A tyrosine lies among aspartates, a leucine and valines on the largely helical surface studied here. The target is a barstar (barnase inhibitor) domain-containing protein from Streptosporangiaceae, possibly just one domain of it, and its partner is a 92-residue minibinder.

Target sequence: MSRGTVEEVSARDVASRIGAATPHRLDGTRMTTSAEAMDAIVEALEPPGDGFRHNLDAFYDVLTDLSWLPPGEHLLVWSDPSALWSEDRSAYDAIRVVLAEAVADGSSGESFLSVLIMTD

Starting binder sequence: MEIDLEKLLEVLEEAIDSGKVSSSFRRYFLRYARYVAENYPGNEFAEQLKDQLEKIAEYLKENGASPDDKELKKLLKKAKILLLAVIIEQQN

Backbone model:
Amino acid sequence: MSRGTVEEVSARDVASRIGAATPHRLDGTRMTTSAEAMDAIVEALEPPGDGFRHNLDAFYDVLTDLSWLPPGEHLLVWSDPSALWSEDRSAYDAIRVVLAEAVADGSSGESFLSVLIMTD
Amino acid sequence: MEIDLEKLLEVLEEAIDSGKVSSSFRRYFLRYARYVAENYPGNEFAEQLKDQLEKIAEYLKENGASPDDKELKKLLKKAKILLLAVIIEQQN
């Protein structure tokens, strides 16, 4: 049973949806390739260590671990997703699929991931 | 025999949902790994998928297929993600 969600929200609804969750903000304007998107998302989640490889299975591992984060909902807030979508639609679709799968699979601990895609 | 990425997706989804994977699937996954390598050379996601399918086959050889094996389920999930990325790339 998934604790997290993937939602599309307007800018006006973001604050109320964040609520008590811990937000991790993504500036989508700098995400124009799959590698840039994975780097930005991983950086926003601040995992310990170095050496994240730019492949989807390593990305999924980060998204489903979250053991370094405090308990509760961790909300990835993706502003301006159209930058990736317009520059590389296949990368956008792949990243969206991985996010949805990771949120649905969840993590084993007390921290869990949700994703907000801002519609503008 | 017609090798079909959509059929592989169906098999992976069933295996993940049901937890029922037999050790005979080892050869099935190796066959698909070869297919992907031969038919999608240079596709980054396809190369990762090939590696992941080989990893599953090796896992099955060493550990067998047990119900509710969390590590096997994780390996299968990773293969599904990579396969979806290959399919998406082919459509776009």
């Amino acid at each position: 049973m998934s604790r997290g969600t993937v939602e599309e929200v307007s800018a006006r609804d973001v604050a109320s949806r964040i609520g008590a969750a811990t937000p991790h903000r993504l500036d989508g304007t700098r995400m124009t390739t799959s590698a840039e998107a994975m780097d930005a998302i991983v950086e926003a989640l601040e995992p310990p260590g170095d050496g994240f490889r730019h492949n989807l299975d390593a990305f999924y591992d980060v998204l489903t671990d979250l053991s370094w984060l405090p308990p509760g909902e961790h909300l990835l807030v993706w502003s301006d997703p159209s930058a990736l979508w317009s520059e590389d639609r296949s990368a956008y679709d792949a990243i969206r699929v991985v996010l949805a799968e990771a949120v649905a699979d969840g993590s084993s601990g007390e921290s869990f991931l949700s994703v907000l895609i801002m519609t503008d | 025999m017609e090798i079909d990425l959509e059929k592989l997706l169906e098999v992976l989804e069933e295996a993940i949902d049901s937890g029922k994977v037999s050790s005979s699937f080892r050869r099935y996954f190796l066959r698909y790994a070869r297919y992907v390598a031969e038919n999608y050379p240079g596709n980054e996601f396809a190369e990762q998928l090939k590696d992941q399918l080989e990893k599953i086959a090796e896992y099955l050889k060493e550990n067998g297929a047990s119900p509710d094996d969390k590590e096997l389920k994780k390996l299968l999930k990773k293969a599904k993600i990579l396969l979806l990325a290959v399919i998406i790339e082919q459509q776009n």

Every structure and binding outcome here is computed, and none has been checked by experiment. The starting binder lays helix 4 across that tyrosine, the target's Tyr60, while helix 3 approaches the target's Asn55 and Leu56. Each design is built on and compared with the parent, meaning the best design up to that point. All substitutions are in the binder.

## Design 1: Gln48Lys

Gln48Lys, in helix 3, makes predicted binding much weaker. The parent's glutamine rests against the target's Asn55 and hydrogen bonds to the backbone of Leu56, whereas the lysine variant cannot be placed reliably on the target. A neutral amide probably suits this backbone site better than a longer, charged side chain.

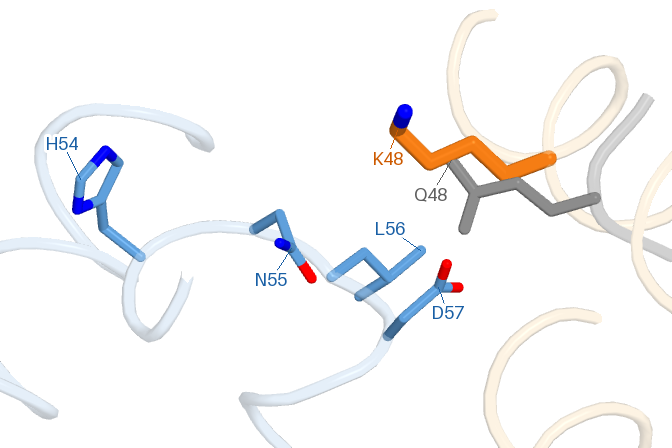
Gln48Lys near the target's Asn55 and Leu56, with the old side chain in gray, the new one in orange and target residues in blue. Only one of the repeated predictions is pictured each time, with dashes for its possible hydrogen bonds; the discussion ignores those that don't recur across predictions.

## Design 2: Ile88Met

With Ile88Met, late in helix 4, predicted binding is weaker. Isoleucine lies against the target's Ser90, Asp93 and Val97. Methionine keeps Asp93 and Val97 but loses Ser90, and the binder's Asn92 also stops packing there. The compact, branched side chain may seat this end of the helix better than a flexible one.

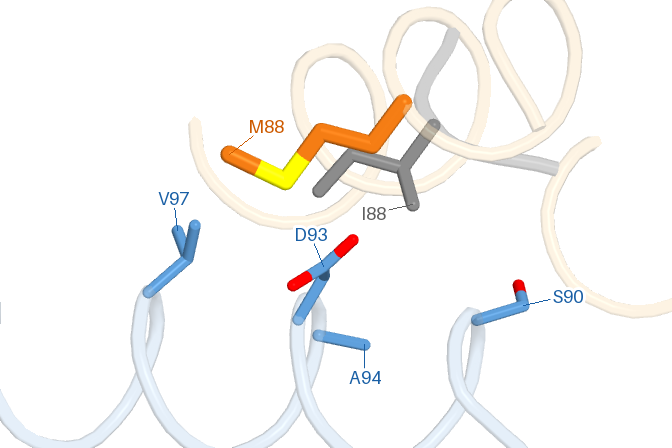
Ile88Met beside the target's Ser90, Asp93 and Val97.

## Design 3: Gln48Pro/Lys78Arg

Gln48Pro/Lys78Arg changes helices 3 and 4 together, and predicted binding is far weaker. In the parent, Gln48 holds the target's Leu56 backbone, while Lys78 lies along Asp57 and Tyr60 and forms a salt bridge with Asp61. The variant's placement is too uncertain to assign contacts. Proline lacks the amide and tends to disrupt helices, making it a plausible cause, but neither substitution is tested alone.

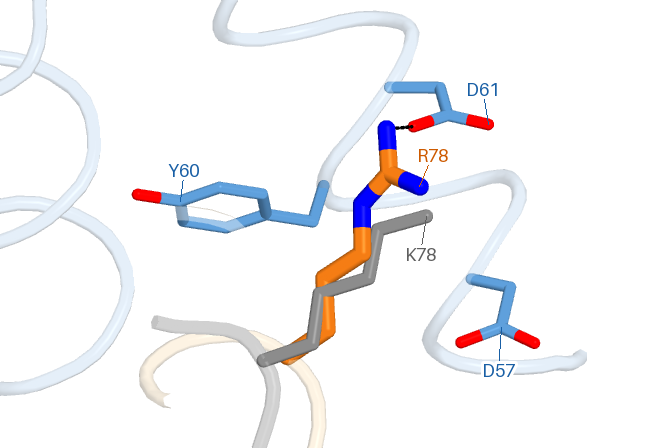
Lys78Arg among the target's Asp57, Tyr60 and Asp61.

## Design 4: Lys74Ile

Lys74Ile, in helix 4, leaves predicted binding about the same. The lysine's salt bridge with the target's Asp61 disappears, and isoleucine finds no lasting contact in its place. That bridge seems dispensable, perhaps because the binder's Lys78 also pairs with Asp61. The parent stays.

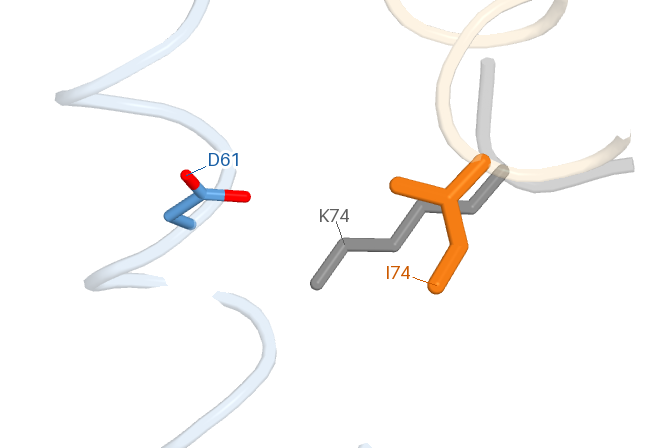
Lys74Ile with the target's Asp61.

## Design 5: Leu84Trp

Predicted binding is essentially unchanged by Leu84Trp in helix 4. Leucine packs against the target's Val97, which the larger tryptophan only grazes. Elsewhere, the binder's Glu44 gains a hydrogen bond to the target's Ser34 but nears the like-charged Asp88, and the binder's Lys74 settles against Tyr60. The binder's Lys80 loses its bridge to Glu101, and its Asn92 no longer packs against Ser90. Gains and losses may cancel, and the tryptophan is not kept.

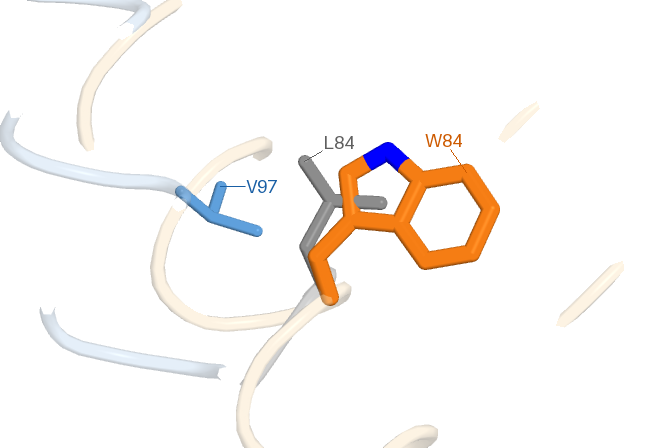
Leu84Trp next to the target's Val97.

## Design 6: Phe45Glu

Phe45Glu, in helix 3, gives weaker predicted binding. Phenylalanine covers the target's Leu56, and with glutamate the complex has no dependable arrangement. The likely problem is the exchange of a hydrophobic contact for a negative charge beside an already acidic surface.

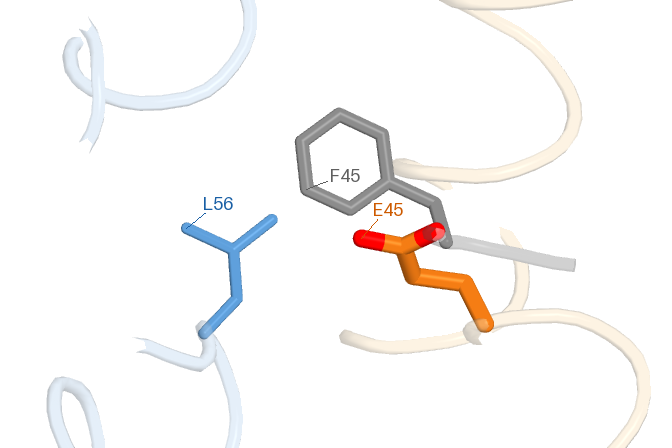
Phe45Glu beside the target's Leu56.

## Design 7: Ile81Val

With Ile81Val, in the middle of helix 4, predicted binding is stronger. Valine meets the same target residues as isoleucine, Tyr60, Val98 and Glu101, and the binder's Lys78 gains a salt bridge with Asp57. Trimming one carbon may let the helix settle more comfortably while keeping a branched hydrophobic contact. This design becomes the parent.

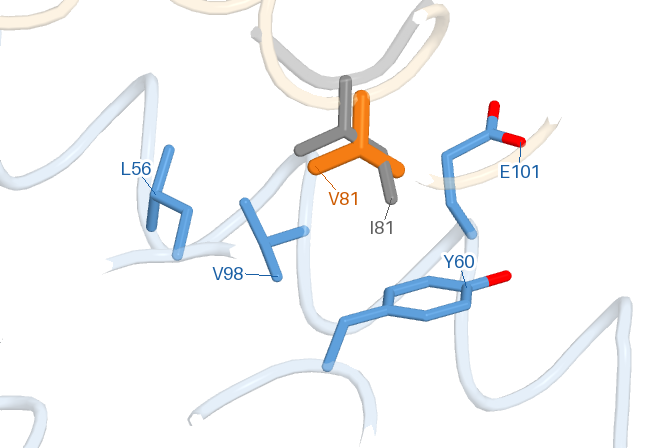
Ile81Val amid the target's Tyr60, Val98 and Glu101.

## Design 8: Gln91Arg

Gln91Arg, at the end of helix 4, makes no appreciable difference to predicted binding. Neither side chain stays in touch with the target, so the added positive charge apparently has no partner. Glutamine is retained.

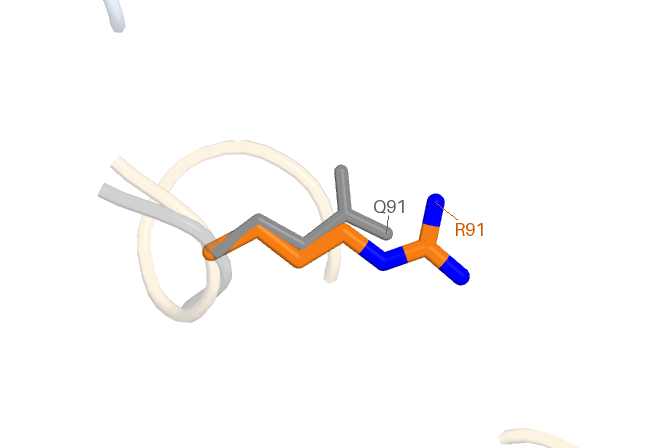
Gln91Arg, with no target residue near enough to draw.

## Design 9: Leu83Val

For Leu83Val, also in helix 4, predicted binding is stronger. Neither leucine nor valine engages the target consistently, so the contacts do not explain the gain. An effect on the binder's own packing is possible. Val83 joins Val81 in the parent.

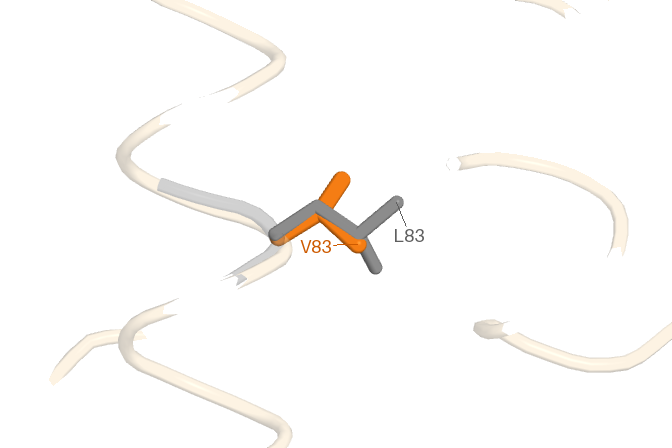
Leu83Val, with no target residue within drawing range.

## Design 10: Lys80Met

Lys80Met, in helix 4, weakens predicted binding. Lysine forms a salt bridge with the target's Glu101, while methionine merely brushes that residue. Their reach is similar, which suggests that the positive charge is what counts here.

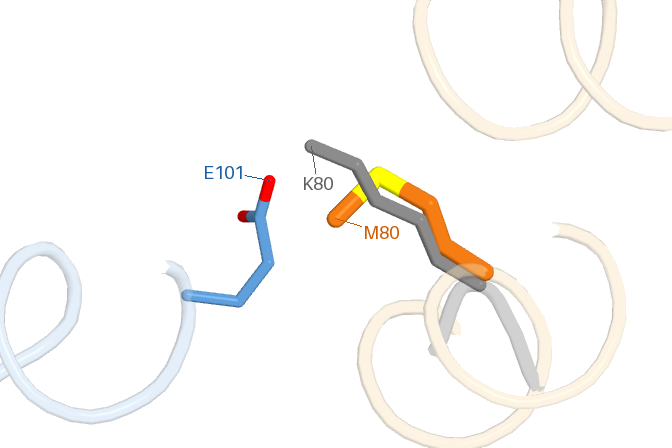
Lys80Met beside the target's Glu101.

## Design 11: Lys77Arg

Lys77Arg keeps the charge at this helix 4 position, yet predicted binding is weaker. The parent's lysine packs against the target's Tyr60 and Asp105 and forms a salt bridge with the latter. Arginine keeps the Asp105 contacts and adds a bridge to Glu101, but leaves Tyr60. A close approach between the binder's Glu44 and the target's Asp88, both negative, also disappears. Since these charge changes look favorable, the lost tyrosine packing may be what outweighs them.

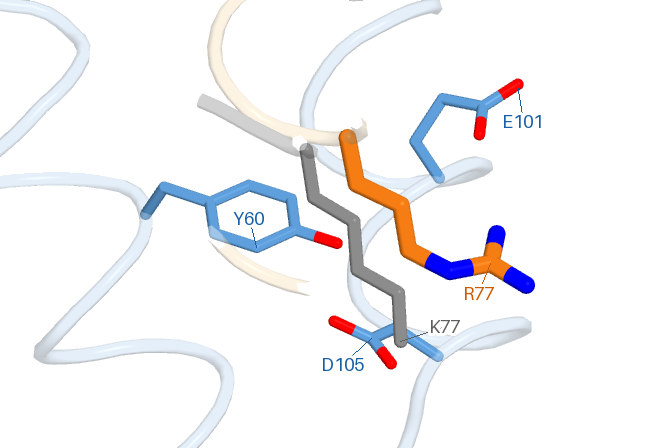
Lys77Arg with the target's Tyr60, Glu101 and Asp105.

## Design 12: Ala85Ser

After Ala85Ser, in helix 4, predicted binding is much weaker. Alanine only lightly touches the target's Leu56 and Ala94, yet the serine variant has no convincing binding position. A hydroxyl may be costly in this nonpolar space, where it would shed water with little prospect of a hydrogen bond in return.

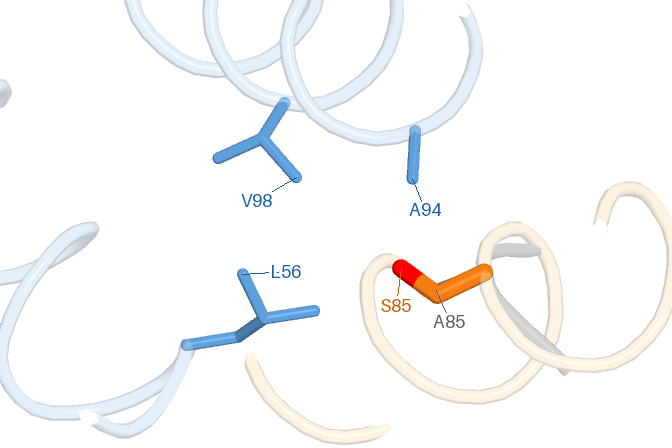
Ala85Ser, overlaid on the parent's pose, near the target's Leu56, Ala94 and Val98.

## Design 13: Lys77Arg/Val81Ala

Lys77Arg/Val81Ala, both in helix 4, leaves predicted binding far weaker. Arg77 again holds the target's Asp105 and gives up Tyr60. Where Val81 packs against Tyr60 and Glu101, alanine just skims the tyrosine. The drop exceeds that of Lys77Arg alone, so alanine appears to add to the loss, at least alongside arginine. Valine is probably about as small as position 81 can usefully be.

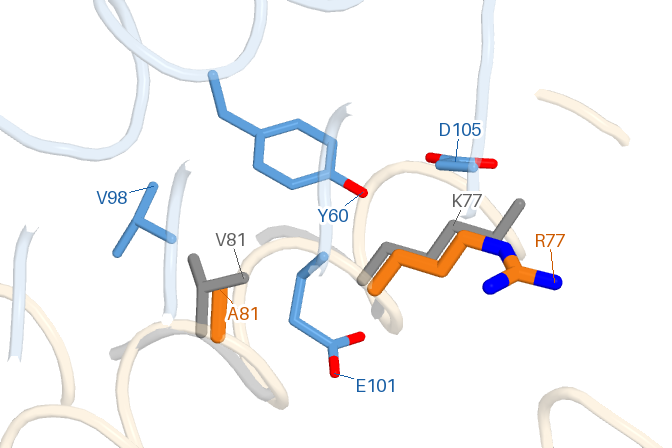
Lys77Arg/Val81Ala facing the target's Tyr60, Val98, Glu101 and Asp105.

## Design 14: Lys74His/Leu82Ile

With Lys74His/Leu82Ile, both in helix 4, predicted binding is much stronger. Histidine replaces the salt bridge to the target's Asp61 with a hydrogen bond and also packs against Tyr60. Isoleucine rests on the target's Leu56, as leucine does. The binder's Phe45 gains packing against Ser34, and its Lys78 against Asp61.

A ring that can meet both tyrosine and aspartate offers something that neither lysine nor isoleucine shows at position 74 in design 4. However, the branching of Ile82 could also improve the fit, and the credit cannot be divided. Both substitutions pass into the parent.

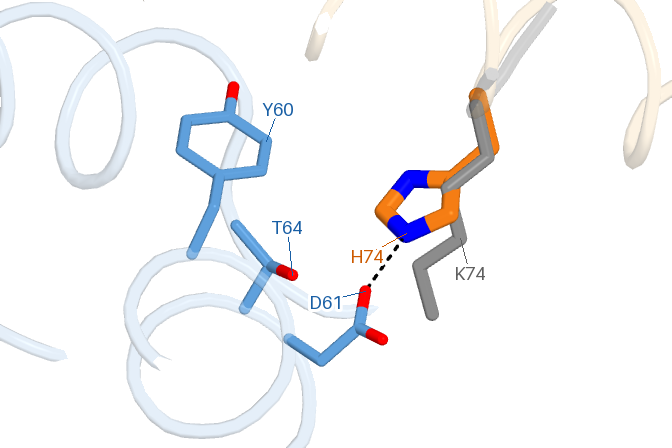
Lys74His near the target's Tyr60, Asp61 and Thr64.

## Design 15: Gln91Arg

Gln91Arg, repeated on the new parent, leaves predicted binding about where it is. As before, neither residue at this end of helix 4 forms a persistent contact with the target, and the substitution is not kept.

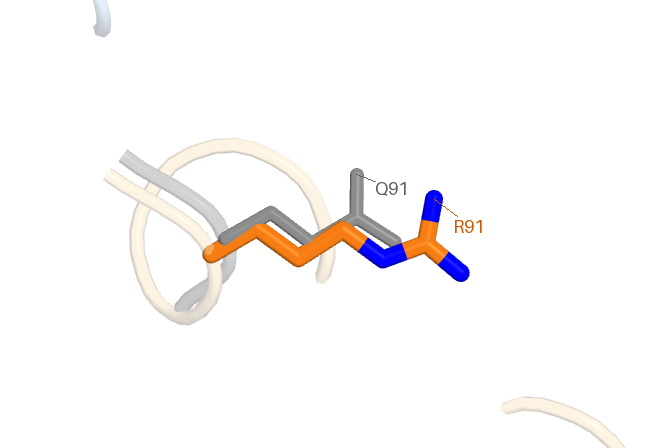
Gln91Arg, with no target residue close enough to show.

## Design 16: Gln48Lys

When Gln48Lys is made in this parent, predicted binding is far weaker. The glutamine in helix 3 still lies against the target's Asn55 and bonds to the Leu56 backbone, and lysine again leaves the placement unresolved. The changes in helix 4 do not appear to compensate for losing this amide.

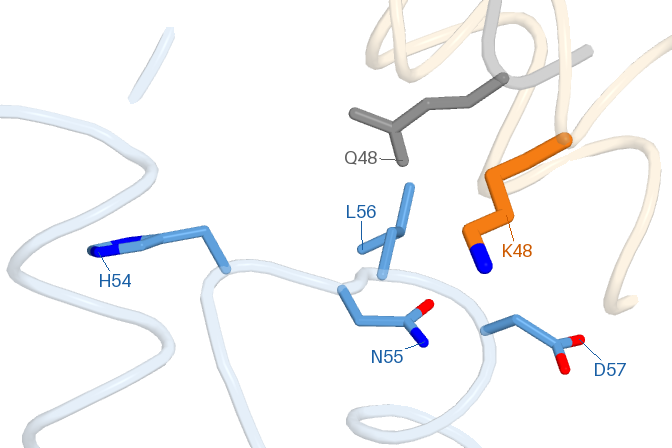
Gln48Lys beside the target's His54, Asn55, Leu56 and Asp57.

## What the target favors

The best overall is design 14, carrying Lys74His/Ile81Val/Leu82Ile/Leu83Val. Its interface is modelled with confidence, and its predicted binding is much stronger than that of the starting binder.

Final binder sequence: MEIDLEKLLEVLEEAIDSGKVSSSFRRYFLRYARYVAENYPGNEFAEQLKDQLEKIAEYLKENGASPDDKELKHLLKKAKVIVLAVIIEQQN

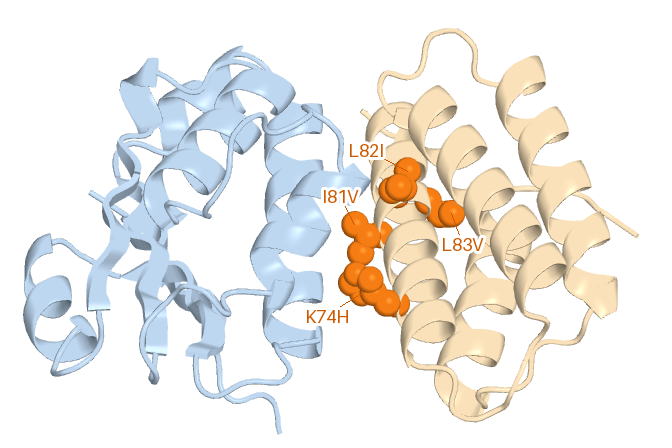
The whole final complex, with the target in pale blue, the binder in pale orange and the side chains that differ from the start as orange spheres.

Around the target's Leu56, the predictions favor a glutamine at binder position 48 to hydrogen bond with the backbone, surrounded by nonpolar side chains: the binder's Phe45, Ala85 and Ile82. Along the rest of helix 4, they favor compact, branched residues, with Val81 against the target's Tyr60 and Ile88 against its Asp93 and Val97. Val83 is favored too, despite having no steady contact.

The target's acidic residues are met by the binder's lysines: Lys77 at Asp105, Lys80 at Glu101, and Lys78 at Asp57 and Asp61, though Lys78 is never varied alone. His74 spans the target's Tyr60 and Asp61, with support that comes only in combination with Ile82. Binder positions 84 and 91 tolerate the replacements tried, without predicted benefit.

The predictions argue against lysine at binder position 48, and probably proline, as well as glutamate at 45, serine at 85 and methionine at 80 or 88. They also disfavor arginine at 77, especially with alanine at 81, where both side chains lose packing against the target's Tyr60.